# Fitting an antibody to the charged helical face of YdgT

The site on YdgT, a transcription modulator from Pantoea, posed a problem of mixed chemistry. Its helices and loops set aliphatic and aromatic side chains among lysines, arginines and aspartates, so an antibody had to cover nonpolar surface without leaving nearby charges unpartnered.

Target sequence: MTALDYLMKFRKVNNPESLEKLYDHLHYSLDDNKELINMYRAADHRRAELASGGKLYDLGRVPKTVWHYVL

Starting antibody Fv: VH: EVQLVESGGGLVRPGRSLRLSCTVSGFTFSRSYMSWVRQAPGKGLEWISFILNKTYGDTKEYAASVKGRFTISRDDSKNIAYLQMNSLKTEDTAVYYCTRNKPTDSDFTFTLPLGVWGQGTTVTVSS VL: DIQMTQSPSSLSASVGDRVTITCRTSQDILYFVAWYQQKPGKAPKLLIFDADDLYTGVPSRFSGSGSGTVFTLTISSLQPEDFAAYYCQQSFDFPITFGQGTRLEIK

Here is the predicted structure of the unmutated complex.
């Protein structure tokens, strides 16, 4: 699965608690490093989307100002 | 200033090992994601290895051409990335570059473009 | 693996010319293409990422375009320092792959 595929999985949940539960499930169930790396890209992207009130951004196009609210 | 300096290249016989080092300065190494890229004489660029940081368990990936023979690692306390190259073959002859993957504007996520490159170190594998 | 095919493999041009280098991909990669310049004996330098975003410090005569499977790098008015090799790279998936390169030479 690509990073975009994982992002679409994460977009099925709409709050940080549900996101982290799905992340933890994938983190422990995936054992292929390529899959883990793609999942990590998507998880960070989705964390930023939820921190901005759920606004959707194209993969890799999250504005710098949005990342200030994720920390 | 941001610098990546490779070392450890040289002439070796097939079947032997070398360890390359990439000494890093001018940025927060522990938050960075690193790659190794090689270029055989007169040839194009070949990505060979990638390492995440401690946030993601230092997860590693390799090109098929080196998987099982090469190991990427990092020592955040020393600001050094490593490439352990075992069972060297003549086709491993190349200039080896360490690279920093381009961060986003905020350094909180990683991308696959290679934003900063070292000068390279030459490895020659010959009988 | 995602194949990246550059064209042309080499070209000759004069200072002041407009040149275009094309990169074609074996599958849809959205906009995840980067472009690099490499001068003889030197490391590559990142020029463009995400198809059309100019990397910090790169002159504005460099531009990128494309999406899906076809991407271009354009140099609007060649300067003497632009004669080099150019590589495209897909930044969509592992393994990371590069095009074969395009050599840009003085006519």
């Amino acid at each position: 699965m690509t990073a975009l595929d994982y992002l679409m999985k994460f977009r099925k949940v709409n709050n940080p608690e549900s996101l982290e539960k799905l992340y933890d499930h994938l983190h422990y169930s995936l054992d292929d490093n390529k899959e883990l790396i793609n999942m990590y890209r998507a998880a960070d992207h989705r964390r930023a989307e939820l921190a901005s009130g759920g606004k959707l951004y194209d993969l890799g196009r999250v504005p710098k100002t949005v990342w200030h609210y994720v920390l | 200033e941001v610098q990546l300096v490779e070392s450890g290249g040289g002439l070796v016989r097939p079947g032997r090992s070398l360890r390359l080092s990439c000494t890093v300065s001018g940025f927060t190494f522990s938050r960075s994601y690193m790659s190794w890229v090689r270029q055989a004489p007169g040839k194009g660029l070949e990505w060979i290895s990638f390492i995440l940081n401690k946030t993601y368990g230092d997860t590693k990936e390799y090109a098929a051409s080196v998987k099982g023979r090469f190991t990427i690692s990092r020592d955040d306390s020393k600001n050094i990335a490593y490439l352990q190259m075992n069972s060297l073959k003549t086709e491993d002859t190349a200039v080896y570059y360490c690279t920093r993957n381009k961060p986003t504007d905020s350094d909180f996520t990683f991308t696959l473009p290679l934003g900063v490159w070292g000068q390279g170190t030459t490895v020659t594998v010959s009988s | 693996d995602i194949q990246m095919t550059q064209s042309p493999s080499s070209l000759s041009a004069s200072v002041g010319d407009r040149v275009t280098i094309t990169c074609r991909t074996s599958q849809d990669i959205l906009y995840f293409v980067a472009w690099y310049q490499q001068k003889p004996g030197k490391a590559p330098k990142l020029l463009i990422f995400d198809a059309d975003d100019l990397y910090t410090g790169v002159p504005s005569r460099f531009s990128g375009s494309g999406s899906g499977t076809v991407f271009t790098l354009t140099i609007s008015s060649l300067q003497p320092e632009d004669f080099a090799a150019y590589y495209c790279q897909q930044s969509f998936d592992f393994p990371i792959t590069f095009g074969q390169g395009t050599r840009l030479e003085i006519k």

All structures and outcomes described here were predicted by computation, and none was measured. Numbering is sequential along each chain and follows no antibody scheme. Residues called heavy or light belong to the antibody.

In the starting model, CDR-H2 lay along the helix carrying target Ile37, Tyr40 and Asp44, while CDR-H3 reached target Trp67. The light chain met target Lys34, Arg41 and the loop around Arg61. Each candidate was made from the best design so far and compared with it.

## Heavy Phe50Leu and Tyr56Arg

Heavy Phe50Leu with Tyr56Arg left predicted binding essentially unchanged, and the pair was not kept. Leucine only grazed target Ile37, where phenylalanine had rested. Tyrosine had covered target Tyr40 and hydrogen-bonded to Asp44; arginine stayed against Tyr40 and formed a salt bridge with Asp44, but approached the like-charged Arg47. Gains and losses may have cancelled.

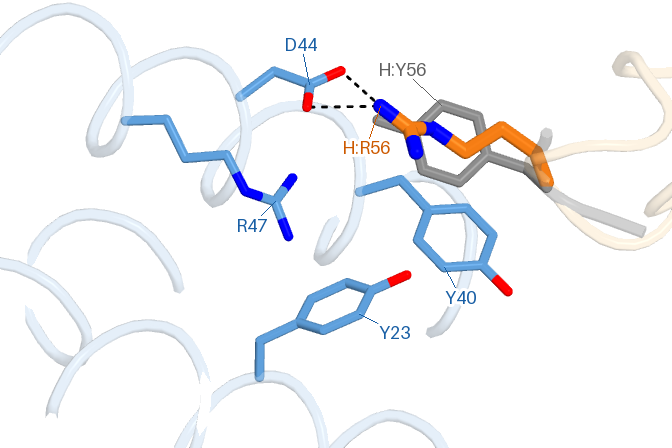
Heavy Tyr56Arg, with the old side chain in gray, the new one in orange and target Tyr23, Tyr40, Asp44 and Arg47 in blue. Here and below, any dashes link polar atoms that lie close in one sampled model; the text follows the consensus of the predictions, so the two can differ.

## Heavy Thr59Ile

The heavy Thr59Ile candidate ranked lower and was set aside. Threonine had sat against target Asn33 and Ile37, whereas with isoleucine the complex could not be placed reliably. The longer branch may have needed more room than the helix allowed.

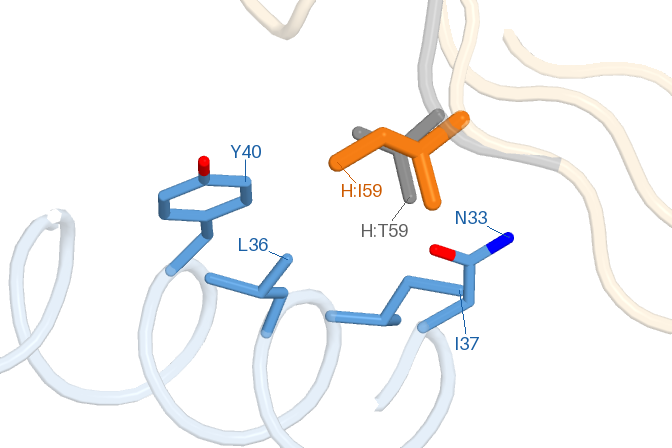
Heavy Thr59Ile beside target Asn33, Leu36, Ile37 and Tyr40.

## Heavy Thr59Val

With heavy Thr59Val, predicted binding was about the same, so threonine stayed. Valine, nearly identical in shape but lacking the hydroxyl, preserved the contacts with target Asn33 and Ile37. Shape therefore seemed to matter more here than polarity.

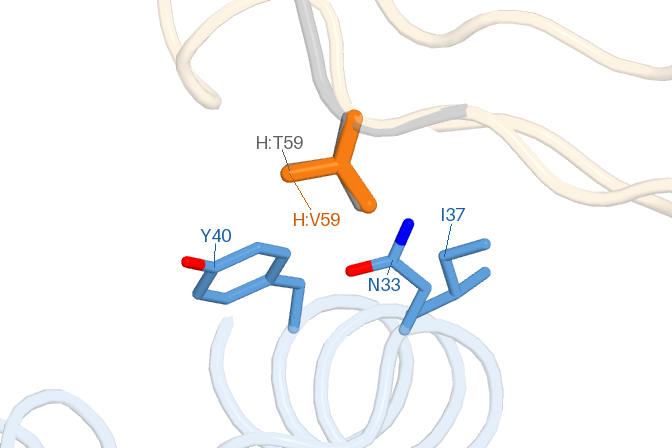
Heavy Thr59Val with target Asn33, Ile37 and Tyr40.

## Heavy Thr59Gln and Phe110His

Combining heavy Thr59Gln and Phe110His was expected to reduce affinity, and neither was retained. Both original residues had touched target Ile37, and heavy Phe110 had also lain against target Arg41. More polar replacements plausibly suited that surface less well, but the resulting pose was uncertain and the two effects could not be separated.

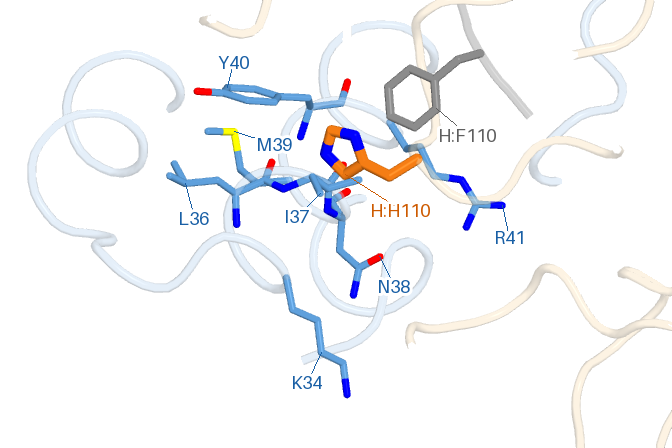
Heavy Phe110His, overlaid on the earlier design's pose, near target Ile37, Tyr40 and Arg41.

## Heavy Leu114Phe

The modelled interface improved with heavy Leu114Phe, which became the best design so far. Neither side chain at this CDR-H3 position consistently touched the target. Elsewhere, heavy Tyr56 gained contact with target Tyr23, heavy Phe110 formed a backbone hydrogen bond to target Arg41, and light Tyr31 settled against target Leu59. CDR-H3 gave up contacts with target Ile37, Lys64 and Trp67. The larger ring may have repositioned the loop, though the contacts gave no direct explanation.

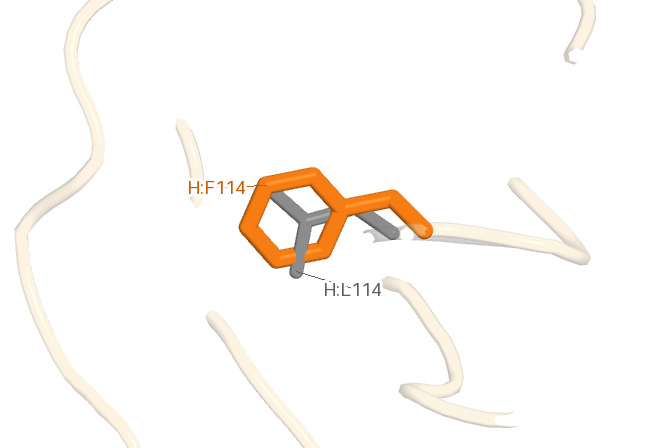
Heavy Leu114Phe, with no target residue near enough to be drawn.

## Light Phe94Tyr

Light Phe94Tyr ranked far lower and was discarded. The phenylalanine had nestled against target Lys34 and Ile37, and adding just a hydroxyl left no dependable pose. A close nonpolar fit may have offered that group neither space nor a hydrogen-bond partner.

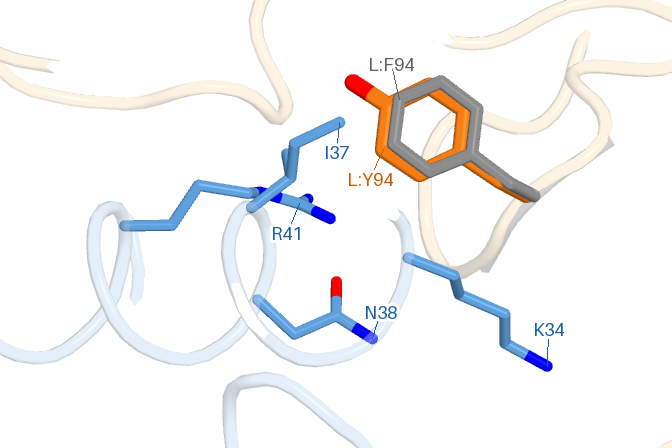
Light Phe94Tyr, superimposed on the earlier design's pose, among target Lys34, Ile37, Asn38 and Arg41.

## Heavy Thr59Ser

Predicted binding was sharply reduced by heavy Thr59Ser, so it was dropped. The model no longer settled on a docking arrangement. Serine keeps threonine's hydroxyl but loses its methyl, the converse of valine, which suggested that a compact branched side chain was what fitted target Asn33 and Ile37.

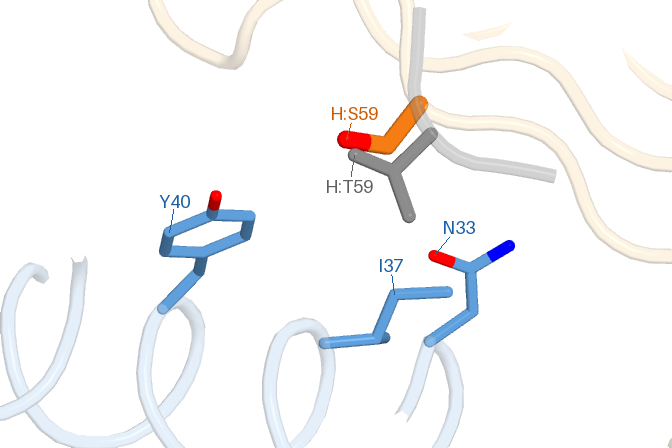
Heavy Thr59Ser next to target Asn33, Ile37 and Tyr40.

## Heavy Thr59Asn and light Phe32Val

Heavy Thr59Asn together with light Phe32Val was greatly inferior by the score and went no further. The first put a polar amide beside target Ile37, and the second removed a ring that had leaned on target Leu59. With the pose unresolved, this candidate alone could not show which mattered.

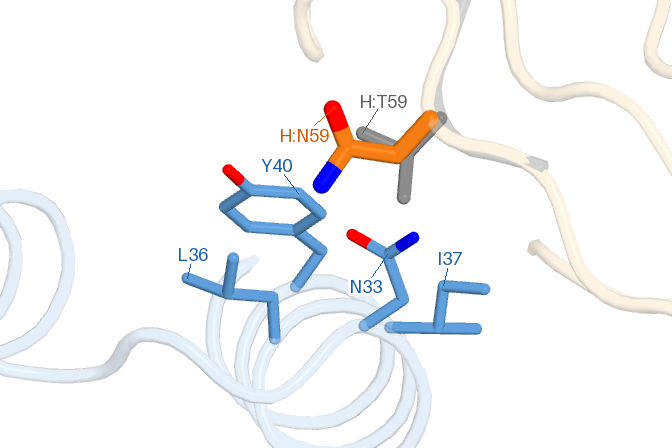
Heavy Thr59Asn with target Asn33, Leu36, Ile37 and Tyr40.

## Heavy Tyr56Leu and Ser106Met

The modelled interface deteriorated markedly with heavy Tyr56Leu and Ser106Met, and both were abandoned. No trustworthy pose emerged. By this stage the tyrosine lay against target Tyr23, Tyr40 and Asp44 and hydrogen-bonded to Asp44 and Arg47, bonds that a leucine side chain cannot make. The serine had only brushed target Lys64. Losing tyrosine seemed the likelier cause, although the pairing left that unproven.

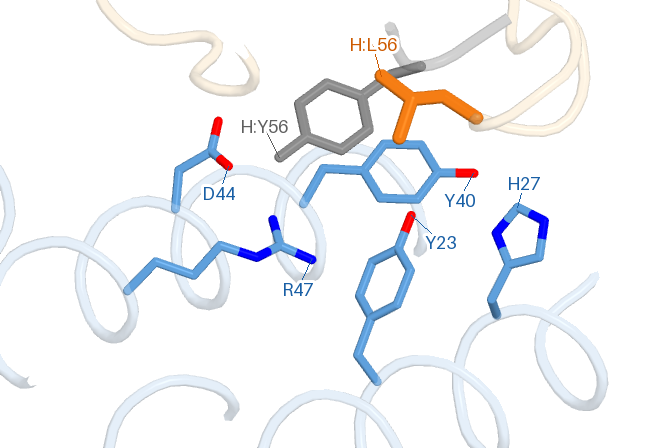
Heavy Tyr56Leu facing target Tyr23, Tyr40, Asp44 and Arg47.

## Light Phe32Val

On its own, light Phe32Val ranked about level and was not adopted. Valine lost the contact with target Leu59, while light Phe94 gained a backbone hydrogen bond to target Lys34. The ring appeared dispensable in this background, pointing to heavy Thr59Asn as the main liability in the earlier pair.

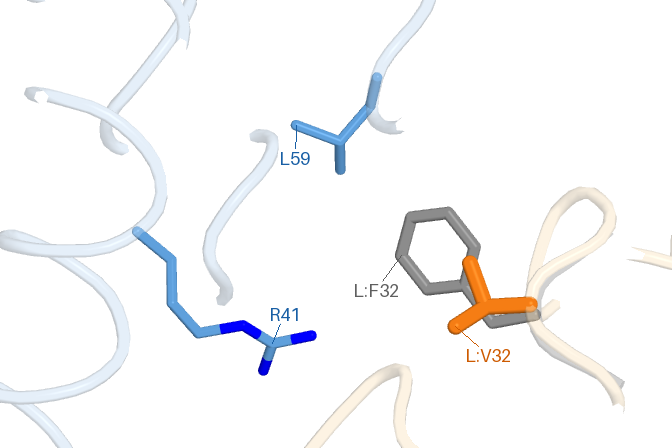
Light Phe32Val near target Arg41 and Leu59.

## Heavy Thr59Asn and light Asp50Trp

Pairing heavy Thr59Asn with light Asp50Trp was expected to reduce affinity severely, and the candidate was rejected. Its placement on the target was unreliable. Light Asp50 had made a backbone hydrogen bond with target Arg61, and tryptophan put bulk in place of a complementary charge. Because the asparagine was already suspect, tryptophan's own effect remained unknown.

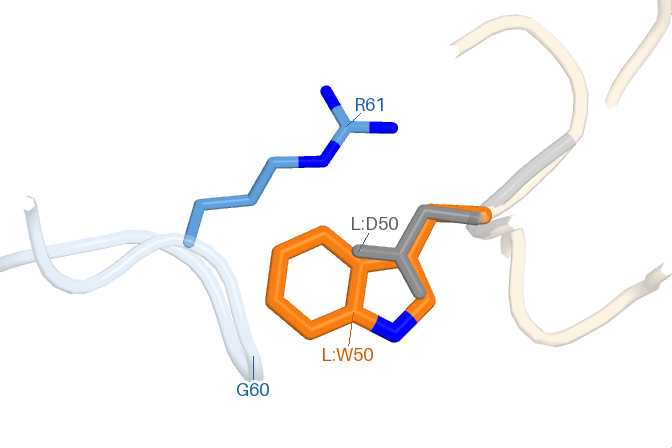
Light Asp50Trp, laid onto the earlier design's pose, beside target Gly60 and Arg61.

## Heavy Pro103Phe and light Asp93Ser

Heavy Pro103Phe plus light Asp93Ser ranked much lower and was not carried forward. The aspartate had formed a salt bridge with target Lys34 and a hydrogen bond with Asn38; serine is shorter and uncharged. The proline had no regular target contact but may have braced CDR-H3. Either loss could explain why no convincing pose was found.

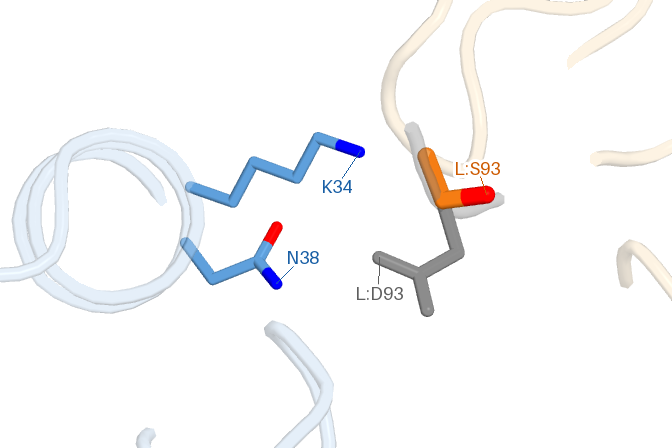
Light Asp93Ser opposite target Lys34 and Asn38.

## Heavy Thr104Leu and Phe110Trp

Predicted binding improved with heavy Thr104Leu and Phe110Trp, making this the best design so far. Threonine had skimmed target Lys64, and leucine made no lasting contact. Phenylalanine had touched target Arg41 and Gly60. Tryptophan kept the backbone hydrogen bond to Arg41, spread across Tyr40, Arg41 and Asp44, and added a hydrogen bond to Asp44.

An indole offers both a broad face and an NH donor, so it was the likelier contributor, though it was not tested alone. Meanwhile, light Phe32 reached target Gly60, heavy Leu52 left target Ile37, and light Asp50 and Asp52 lost their bonds to target Arg61.

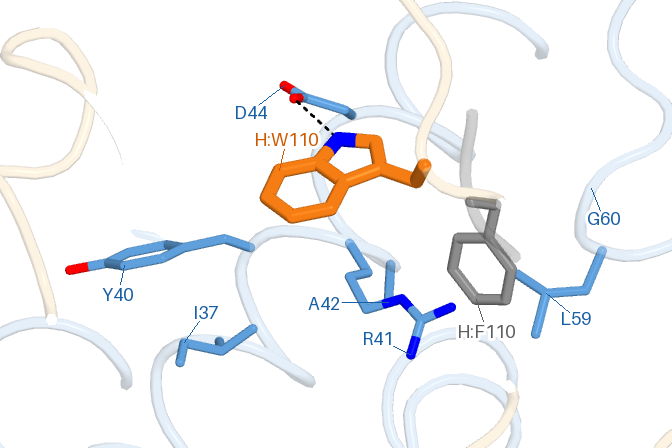
Heavy Phe110Trp with target Tyr40, Arg41, Asp44 and Gly60.

## Heavy Asp107Tyr

Heavy Asp107Tyr was inferior by the score, so aspartate remained. Tyrosine lay against target Lys64, which aspartate had scarcely reached, but heavy Tyr56 lost its packing with target Tyr23 and Asp44. The new contact apparently did not repay that disturbance or the removal of a negative charge near the lysine.

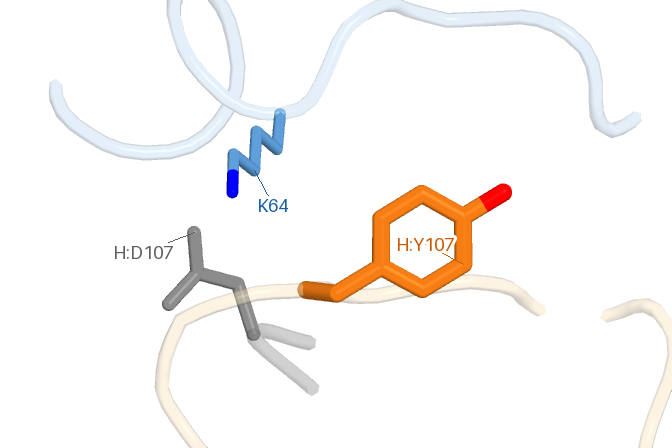
Heavy Asp107Tyr beside target Lys64.

## Heavy Thr109Gly

The heavy Thr109Gly candidate ranked higher and took over as the best design so far. Threonine no longer had a persistent target contact, and glycine only grazed target Trp67. However, heavy Asp105 gained a salt bridge with target Lys64, and light Asp50 and Asp52 recovered their bonds to target Arg61. Glycine's backbone freedom may have let CDR-H3 settle so that these polar pairs could form.

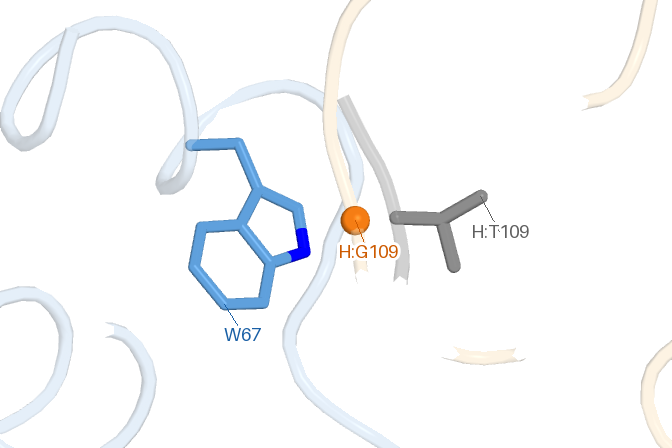
Heavy Thr109Gly near target Trp67.

## Heavy Gly57Asn and Ser106Glu

Heavy Gly57Asn with Ser106Glu was expected to enhance affinity, and both entered the best design so far. Neither original residue had held a steady contact. Asparagine lightly touched target His27 and Tyr40, while glutamate ran alongside target Lys64 and formed a salt bridge with it. Light Asp50 also gained a salt bridge with target Arg61, and heavy Thr111 left target Gly60. Glutamate's reach and charge offered the readiest explanation, but the substitutions were not separated.

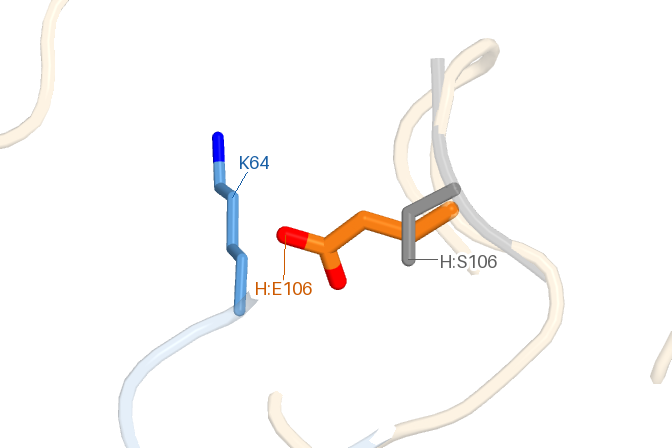
Heavy Ser106Glu with target Lys64.

## Heavy Tyr56Arg

Made alone in this background, heavy Tyr56Arg caused the modelled interface to deteriorate badly, and tyrosine was kept. Arginine again touched target Tyr40 and paired with Asp44, but it lost Tyr23 and replaced a hydrogen bond to Arg47 with nearby like charge. The salt bridge between light Asp50 and target Arg61 also disappeared.

The first candidate had tolerated this substitution, alongside heavy Phe50Leu, before tyrosine had engaged target Tyr23 and Arg47. There was probably more to lose now.

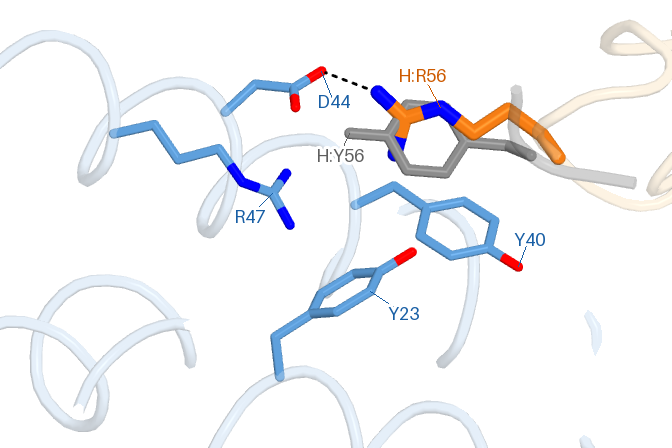
Heavy Tyr56Arg among target Tyr23, Tyr40, Asp44 and Arg47.

## Heavy Tyr56Ile

Heavy Tyr56Ile greatly reduced predicted binding and was not kept. No pose could be assigned with confidence. Like leucine, isoleucine has neither a ring to spread against target Tyr23 and Tyr40 nor a hydroxyl for Asp44 and Arg47, so hydrophobicity alone seemed insufficient.

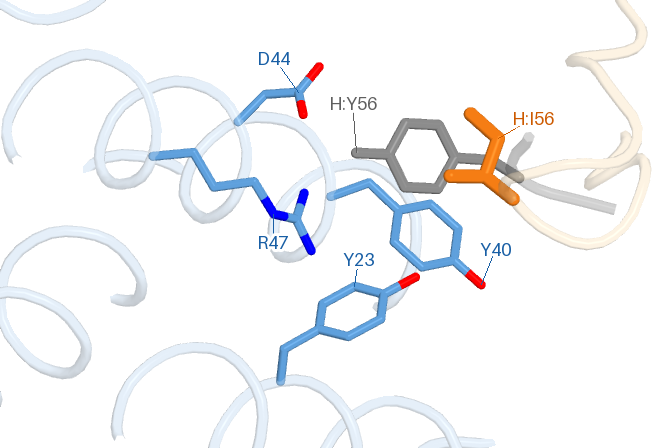
Heavy Tyr56Ile with target Tyr23, Tyr40, Asp44 and Arg47.

## The resulting design and what YdgT asks of a binder

The best design overall carried heavy Gly57Asn, Thr104Leu, Ser106Glu, Thr109Gly, Phe110Trp and Leu114Phe, with the light chain unaltered. It ranked far higher than the start, and its interface was predicted with confidence.

Final antibody Fv: VH: EVQLVESGGGLVRPGRSLRLSCTVSGFTFSRSYMSWVRQAPGKGLEWISFILNKTYNDTKEYAASVKGRFTISRDDSKNIAYLQMNSLKTEDTAVYYCTRNKPLDEDFGWTLPFGVWGQGTTVTVSS VL: DIQMTQSPSSLSASVGDRVTITCRTSQDILYFVAWYQQKPGKAPKLLIFDADDLYTGVPSRFSGSGSGTVFTLTISSLQPEDFAAYYCQQSFDFPITFGQGTRLEIK

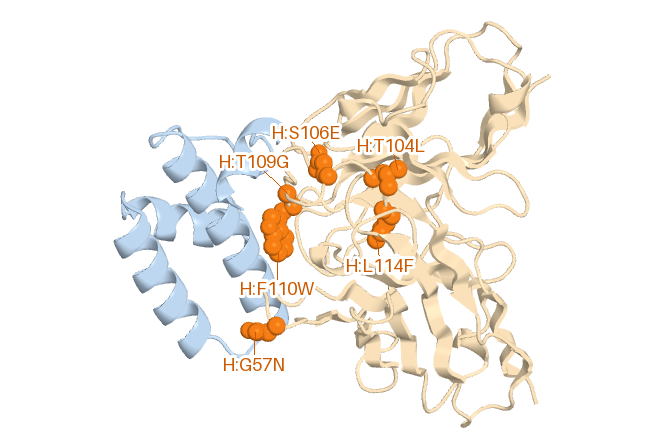
The final complex, with the target in pale blue, the antibody in pale orange and the side chains that differ from the start as orange spheres.

Around target Tyr40 and Asp44, the predictions favored aromatic side chains that also hydrogen-bond: tyrosine at heavy 56 and tryptophan at heavy 110. Around target Ile37 they favored a close fit, with phenylalanine at light 94 and a small branched residue, threonine or valine, at heavy 59. Heavy Phe50 and Phe108 supplied further cover for target Ile37 and Trp67 respectively, though neither was tested alone.

The target's basic residues were met by carboxylates: light Asp93 for Lys34, light Asp50 for Arg61 and heavy Glu106 for Lys64, each probed only in paired substitutions. Within CDR-H3, glycine at heavy 109 and phenylalanine at heavy 114 were favored despite little direct contact, probably through loop shape.

The predictions argued against aliphatic residues at heavy 56, and against arginine there once tyrosine was fully engaged. They also disfavored shrinking, lengthening or placing an amide at heavy 59, adding a hydroxyl at light 94, and trading the acid at heavy 107 for tyrosine.